The target is diphosphoinositol-polyphosphate diphosphatase from Mesorhabditis.

Target sequence: MDESLIASTSSLSSSSSSTISSTICGGKPLWKQSKHNGERLLDRDGYRQRAAALCLRRGQKSIEVLLINGGTEGEWVVPGGGVERAESPLDAAVRELEEEAGVRGDVLGTIGVFEEGHRKRRSSLVVLSPKEELKVWEEGALGRQRRWMSMDEAILLVKDSHKPILQAIPYN

Starting minibinder sequence: MKELFRKLLHAESPEERRRLIIQILRELFEEYREAKASGESEPDEEEIERLFRIVMIFARLFDDGRDEVIEIMRAIAQ

Co-folded model of the target and the binder:
Amino acid sequence: MDESLIASTSSLSSSSSSTISSTICGGKPLWKQSKHNGERLLDRDGYRQRAAALCLRRGQKSIEVLLINGGTEGEWVVPGGGVERAESPLDAAVRELEEEAGVRGDVLGTIGVFEEGHRKRRSSLVVLSPKEELKVWEEGALGRQRRWMSMDEAILLVKDSHKPILQAIPYN
Amino acid sequence: MKELFRKLLHAESPEERRRLIIQILRELFEEYREAKASGESEPDEEEIERLFRIVMIFARLFDDGRDEVIEIMRAIAQ
Repeated sequence: MDESLIASTSSLSSSSSSTISSTICGGKPLWKQSKHNGERLLDRDGYRQRAAALCLRRGQKSIEVLLINGGTEGEWVVPGGGVERAESPLDAAVRELEEEAGVRGDVLGTIGVFEEGHRKRRSSLVVLSPKEELKVWEEGALGRQRRWMSMDEAILLVKDSHKPILQAIPYN
Repeated sequence: MKELFRKLLHAESPEERRRLIIQILRELFEEYREAKASGESEPDEEEIERLFRIVMIFARLFDDGRDEVIEIMRAIAQ
């Protein structure tokens, strides 16, 4: 049972810990196990096409970016995933932001491409503004969390392999 | 340039954000013009174009329907 989703709406007296361990089955988080399944696109050189969703908002003190927790405790990642057949990278960023982070976003534009050569992945970096934050969303129902952070906080907390995605904005 | 983007990310007033956006756009244009005049060590035109896109994305992000994008366009068109 997804303890973190339930804890946001009611108290449960389960013996599960307050970490993501209650949302793990088979050695990885439930949201990773339930991932499907659109046909994924390859570029001409065999790289998987992906989109990263950089959702930005005006915070009280600075611009903030939306991150979601990763597969490892304490790990934060930029929302994103594979581009599906008949889908643009912009559409994929919109879809993944809603599925993974529960935000419906408006595309503001793209700011580059991030390549992971050792994994043969190529991610379009899509910037969005939030139009609506859903209280219940697909991966949130499976225990995934989202968090708005300043860019300074985000660069410190994001998974090392995702730091270049944030650094595509040249503020440091 | 990176310091200007840092200031933009932390700017709290619409007036400061507009001023910084205009300053960044003017510096990018000057860098482009200098690269064209020089010819020996061309900056990556693709990077200048990317930075221009980023600044315009921030202009749209800050646009509250108060004509900020129009004011910015007017300022750079002089």

All structures and binding effects described here come from computation, not from experiment.

The first variant makes the changes L51A and R60K in the binder's third helix. L51 rests on target P170, while R60 lies against target L108 and hydrogen bonds to its backbone. Predicted binding is greatly reduced. K60 keeps both interactions, but A51 loses steady contact, and the binder's K2 and R6 let go of target P170 and D152, respectively. The smaller side chain at 51 may leave that end of the interface unsupported.

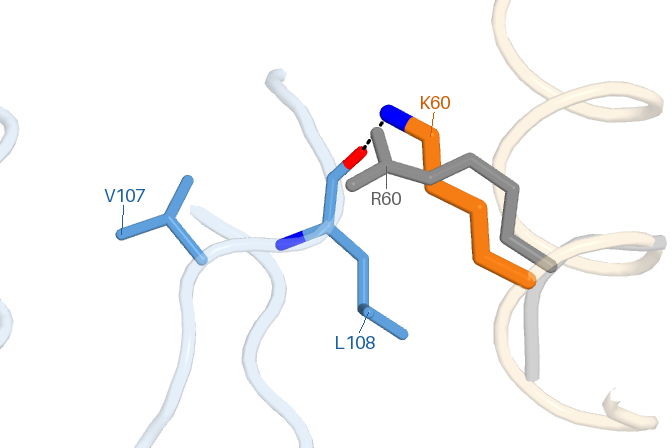
R60K near target V107 and L108, with the old side chain in gray, the new one in orange and the target's residues in blue. Throughout, dashed lines are the polar contacts of just the one model drawn; some don't hold up in repeat predictions, and the text doesn't count them.

The starting design is next given L9S, L61W and F62Q. L9 touches target I63 and Y171 and shares a backbone hydrogen bond with I63, L61 touches target L56 and L108, and F62 covers target R58 and I63. The combination is expected to hurt badly. W61 reaches more of the target, but S9 loses Y171 and Q62 only grazes R58. Replacing two hydrophobic side chains with polar ones probably costs more than the tryptophan can return.

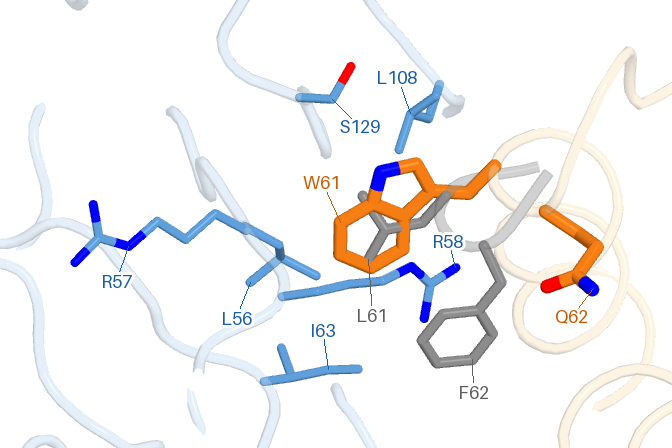
L61W and F62Q with target L56, R57, R58, I63, L108 and S129.

L9A, I57V and F62L shrink three hydrophobic residues. L9 and F62 both meet target I63, and I57 lies over target L108, G109 and V127. This variant is inferior to the start by the score. All three keep their partners, but binder F58 leaves target L56 and the salt bridge from binder D64 to target R58 disappears. Smaller side chains may fill the same sites less snugly.

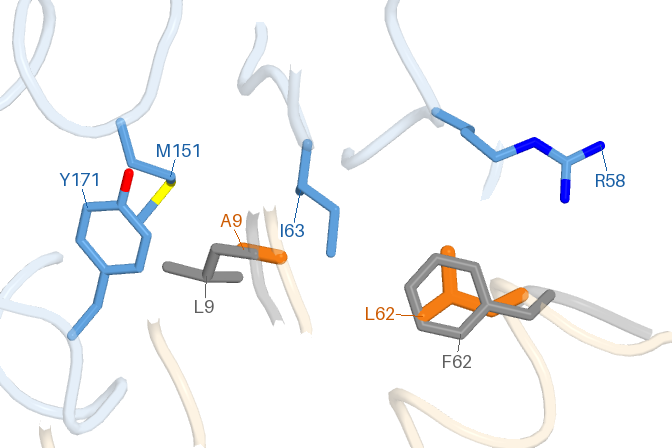
L9A and F62L with target R58, I63, M151 and Y171.

Another variant combines R6K, I57Q and F62W. R6, in the first helix, forms a salt bridge with target D152, leans on target Y171 and hydrogen bonds to its backbone; I57 and F62 sit by target V127 and I63, respectively. The set is predicted to be strongly deleterious. No reliable bound arrangement emerges, so the contacts cannot show why. Lysine keeps the positive charge but may not reproduce arginine's hydrogen bonds.

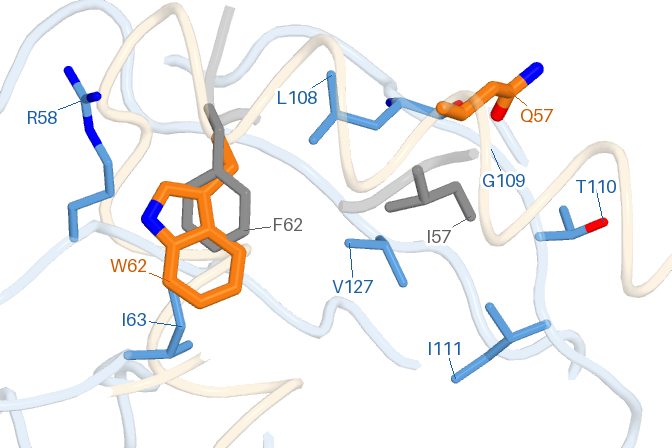
I57Q and F62W, overlaid on the earlier design's pose, with target R58, I63, L108, I111 and V127.

R6V and I54V put valines in place of the arginine paired with target D152 and the isoleucine touching target I111. Predicted binding drops sharply. V54 keeps I111 and adds target P170. V6 touches target Y171 and N172 but cannot form the salt bridge, and the backbone bond from binder L9 to target I63 also goes. A loosened first helix is the likely cause.

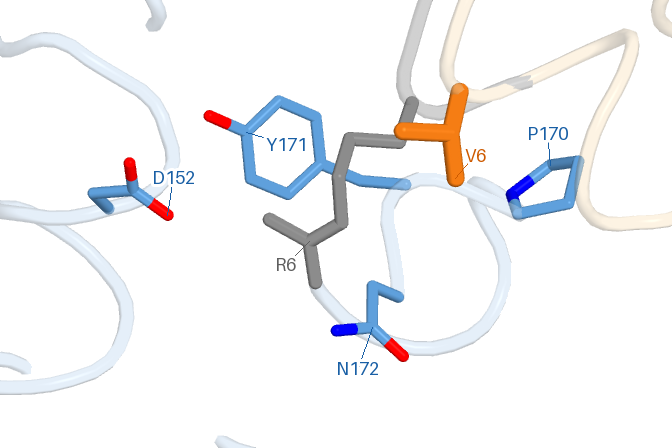
R6V with target D152, P170, Y171 and N172.

I54V is also tried with F5L and L9H. I54 contacts target I111, F5 sits on target P170 and Y171, and L9 lies between target I63 and Y171. By the score, the result is far inferior. V54 again adds P170, but L5 loses Y171, H9 loses the backbone bond to I63, and binder R6 loses its salt bridge. A smaller residue at 5 and a more polar one at 9 may seat the helix poorly.

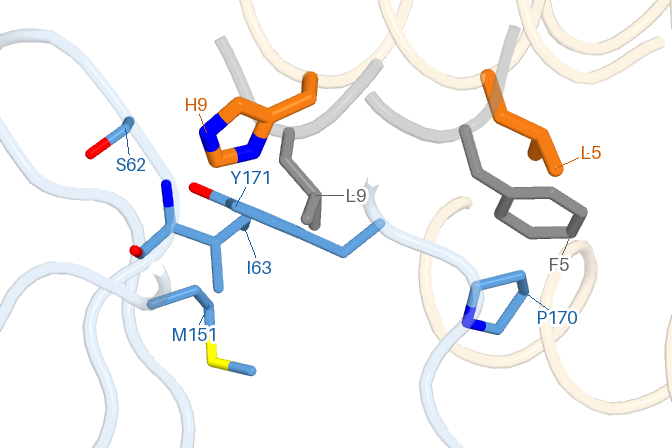
L9H and F5L with target S62, I63, M151, P170 and Y171.

F58W and D64N alter a phenylalanine nestled among target L56, I63 and I169 and a loop aspartate paired with target R58. The pair is expected to hurt considerably. W58 keeps the same neighbors, while N64 has no lasting contact. Binder K2 also leaves the target and R6 loses its salt bridge, suggesting that the larger ring displaces the first helix.

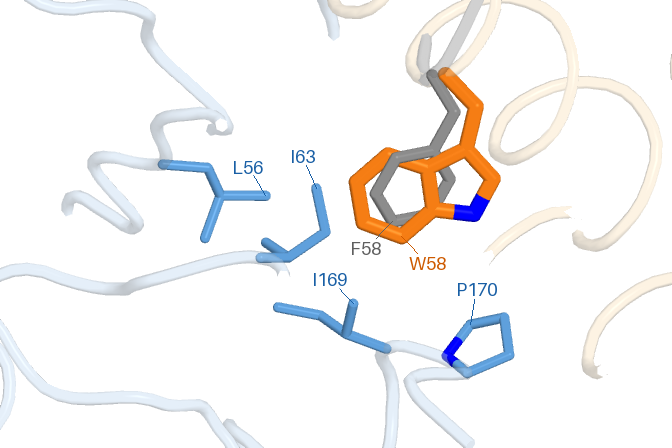
F58W with target L56, I63, I169 and P170.

K2R, R53E and L61Y come together. K2 touches target P170 and N172, R53 hydrogen bonds to the backbone of target T110, and L61 contacts target L56 and L108. Predicted binding is much reduced. R2 keeps its contacts, but E53 cannot donate the hydrogen bond and hardly reaches T110. Y61 bonds to the backbone of L56 and touches target R57 and S129, while binder R60 stops resting on L108. Either the charge reversal or the bulky ring could be responsible.

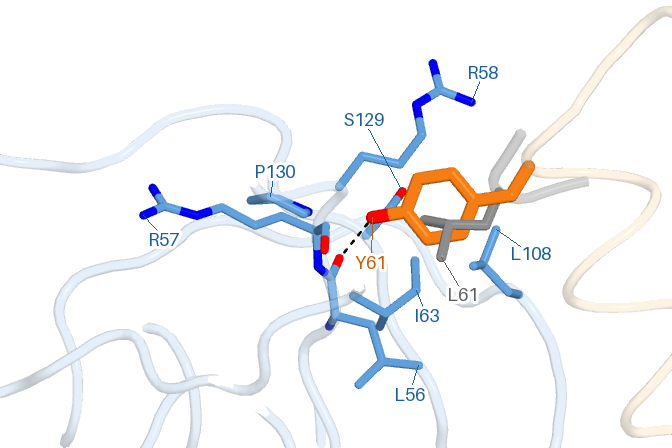
L61Y with target L56, R57, R58, L108 and S129.

R6A and F62T remove the arginine that engages target D152 and Y171 and the ring over target R58 and I63. These changes are predicted to be highly deleterious. The model cannot place the binder with confidence, plausibly because two helices each lose an anchor.

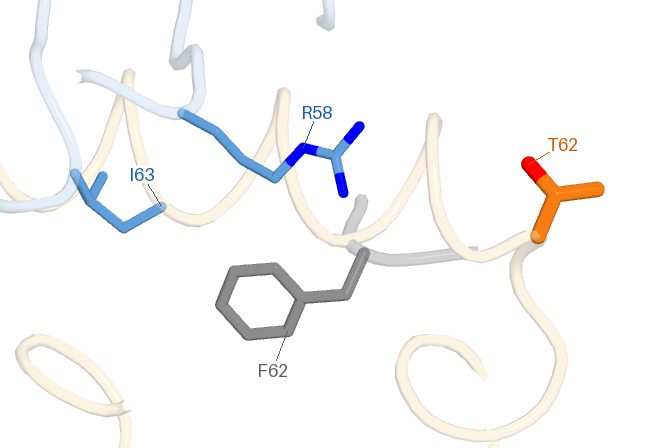
F62T, overlaid on the earlier design's pose, with target R58 and I63.

L9M and I57A lengthen the side chain by target I63 and Y171 and shorten the one over target L108, G109 and V127. Predicted binding is essentially unchanged, so the starting design stays. M9 keeps its contacts and extends to target M151 and I169, while A57 gives up only G109. A fuller fit at 9 may offset a small loss at 57, or both may matter little.

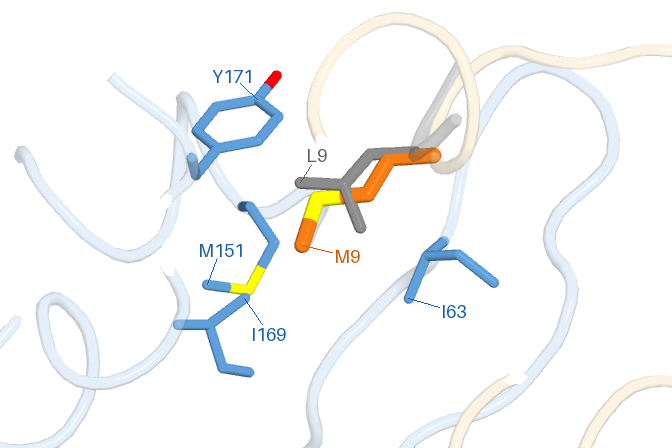
L9M with target I63, M151, I169 and Y171.

K2I, R50M and D64W replace three charged residues. K2 touches target P170 and N172, R50 hydrogen bonds to the backbone of target I111 and A168, and D64 pairs with target R58. The set is predicted to be neutral and is not kept. I2 adds target Y171, M50 rests on I111 without the hydrogen bonds, and W64 makes no stable contact. Binder R53 and R60 gain bonds to the target backbone, which may compensate.

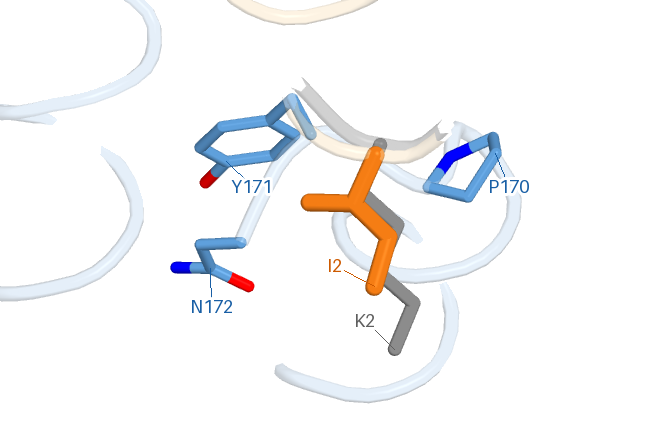
K2I with target P170, Y171 and N172.

L51I and F58Y modify the leucine on target P170 and the ring among target L56, I63 and I169. Together they are expected to hurt. I51 loses steady contact, Y58 trades L56 for P170, and binder R6 again loses its salt bridge. Branching near the backbone at 51, or a hydroxyl in the hydrophobic site at 58, may disturb the fit.

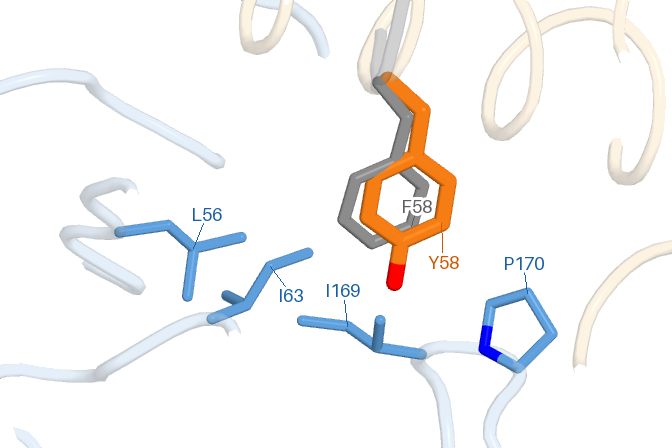
F58Y with target L56, I63, I169 and P170.

R6Q and R50F replace two arginines, which engage target D152 and Y171, and target I111 and A168, respectively. The variant is greatly inferior by the score. Its bound position is too uncertain to read contacts from. Since methionine is tolerated at 50, losing R6 is the likelier cause, though the ring may also fit badly.

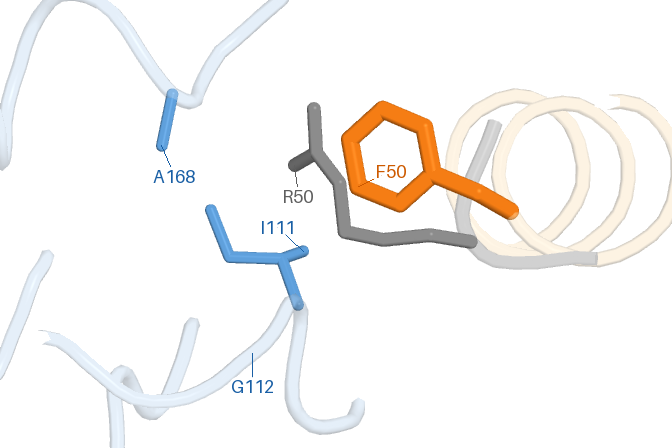
R50F, overlaid on the earlier design's pose, with target I111, G112 and A168.

R6M and R50W take away the same arginine contacts, this time alongside L61V at the leucine touching target L56 and L108. Predicted binding falls steeply. Again no dependable complex is modelled. Every variant that replaces R6 fares much worse, which points to that residue, although none changes it alone.

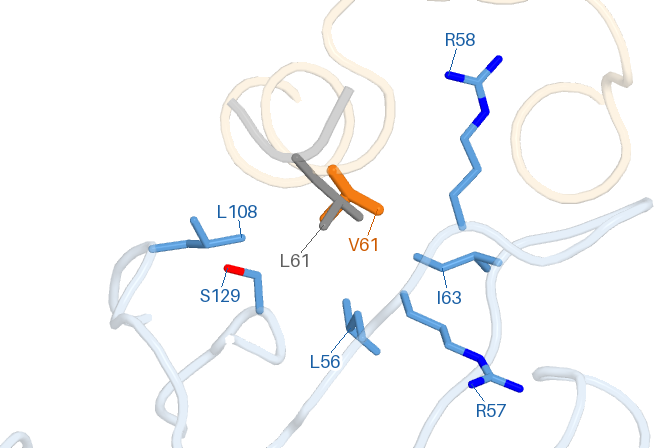
L61V, overlaid on the earlier design's pose, with target L56, R58, I63 and L108.

L9I, H10Y and L61I are applied to the start. L9 contacts target I63 and Y171, H10 touches target S62, and L61 contacts target L56 and L108. The combination is predicted to be beneficial and becomes the best design so far. I9 keeps the backbone bond to I63 and lies against target M151 and Y171, while I61 keeps the leucine's partners. Y10 retains S62 and reaches target D152, hydrogen bonding to it. This added hold on D152 is a plausible source of the gain, but no variant separates the three changes.

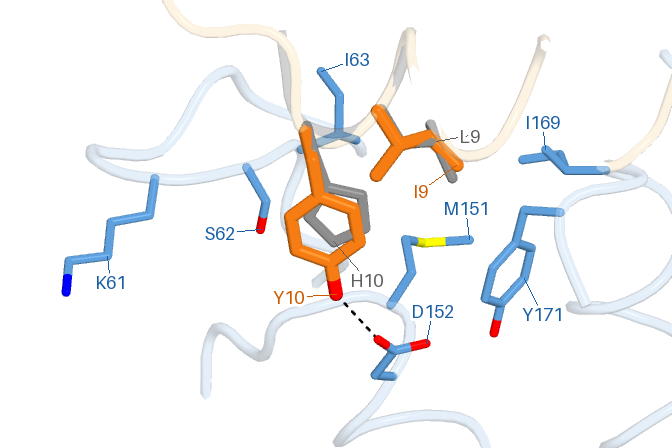
L9I and H10Y with target S62, I63, M151, D152 and Y171.

The best design so far then receives L25A and F62Y. L25, in the second helix, has no consistent target contact; F62 covers target R58 and I63 and has a backbone hydrogen bond with R58. Predicted binding is improved, and both changes are carried forward. Y62 keeps the same contacts and A25 stays away from the target, while binder Y10 gains a bond to the backbone of target D152 and binder K2 leaves target N172. The contacts at the changed positions do not explain the gain.

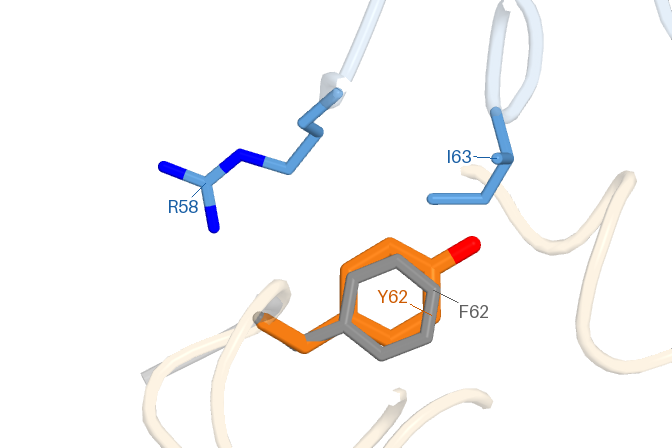
F62Y with target R58 and I63.

E12Q and I54V are made on this updated design. E12, in a loop, only brushes target K61, and I54 rests on target I111. The pair is predicted to be neutral and is not adopted. Q12 hydrogen bonds to the backbone of K61 and V54 adds target I169, but binder R6 stops leaning on target Y171 and binder Y10 loses its bond to the D152 backbone. Gains and losses may cancel. The result also suggests that I54V is not the main problem in the earlier variants containing it.

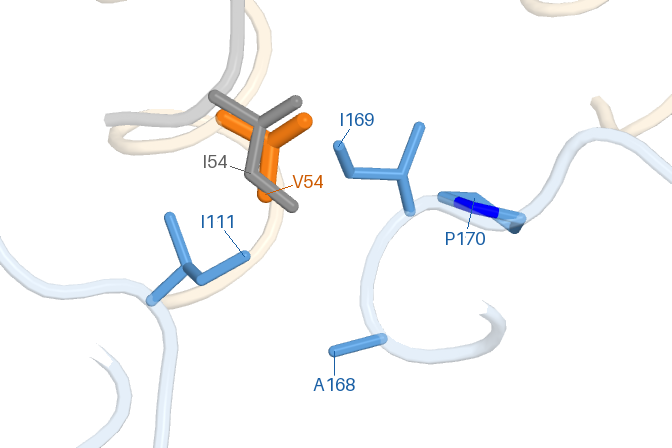
I54V with target I111, A168, I169 and P170.

The best design overall carries L9I, H10Y, L25A, L61I and F62Y. It is superior to the start by the score, and its interface is modelled with confidence.

Final sequence: MKELFRKLIYAESPEERRRLIIQIARELFEEYREAKASGESEPDEEEIERLFRIVMIFARIYDDGRDEVIEIMRAIAQ

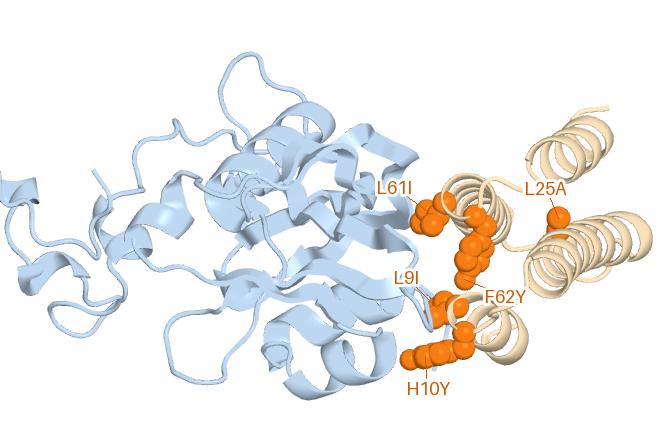
The final complex, with the target in pale blue, the binder in pale orange and the side chains that differ from the start as orange spheres.

The predictions favor a binder whose first helix holds target D152 and the P170–Y171 loop. That means arginine at binder position 6, tyrosine at 10, phenylalanine at 5, and a sizeable aliphatic residue at 9 that keeps the backbone bond to target I63. Along the third helix, they favor L51 on target P170, F58 against target I63 and I169, isoleucine or leucine at 61 by target L56 and L108, and tyrosine or phenylalanine at 62 over target R58. Binder R53 and R60 add hydrogen bonds to the target backbone, while positions 2, 50, 54, 57 and 64 each tolerate at least one substitution.

The predictions disfavor replacing R6, small or polar residues at 9, larger rings at 58, aromatics at 61, non-aromatic residues at 62 and a negative charge at 53. Each of these preferences is inferred from changes made in combination.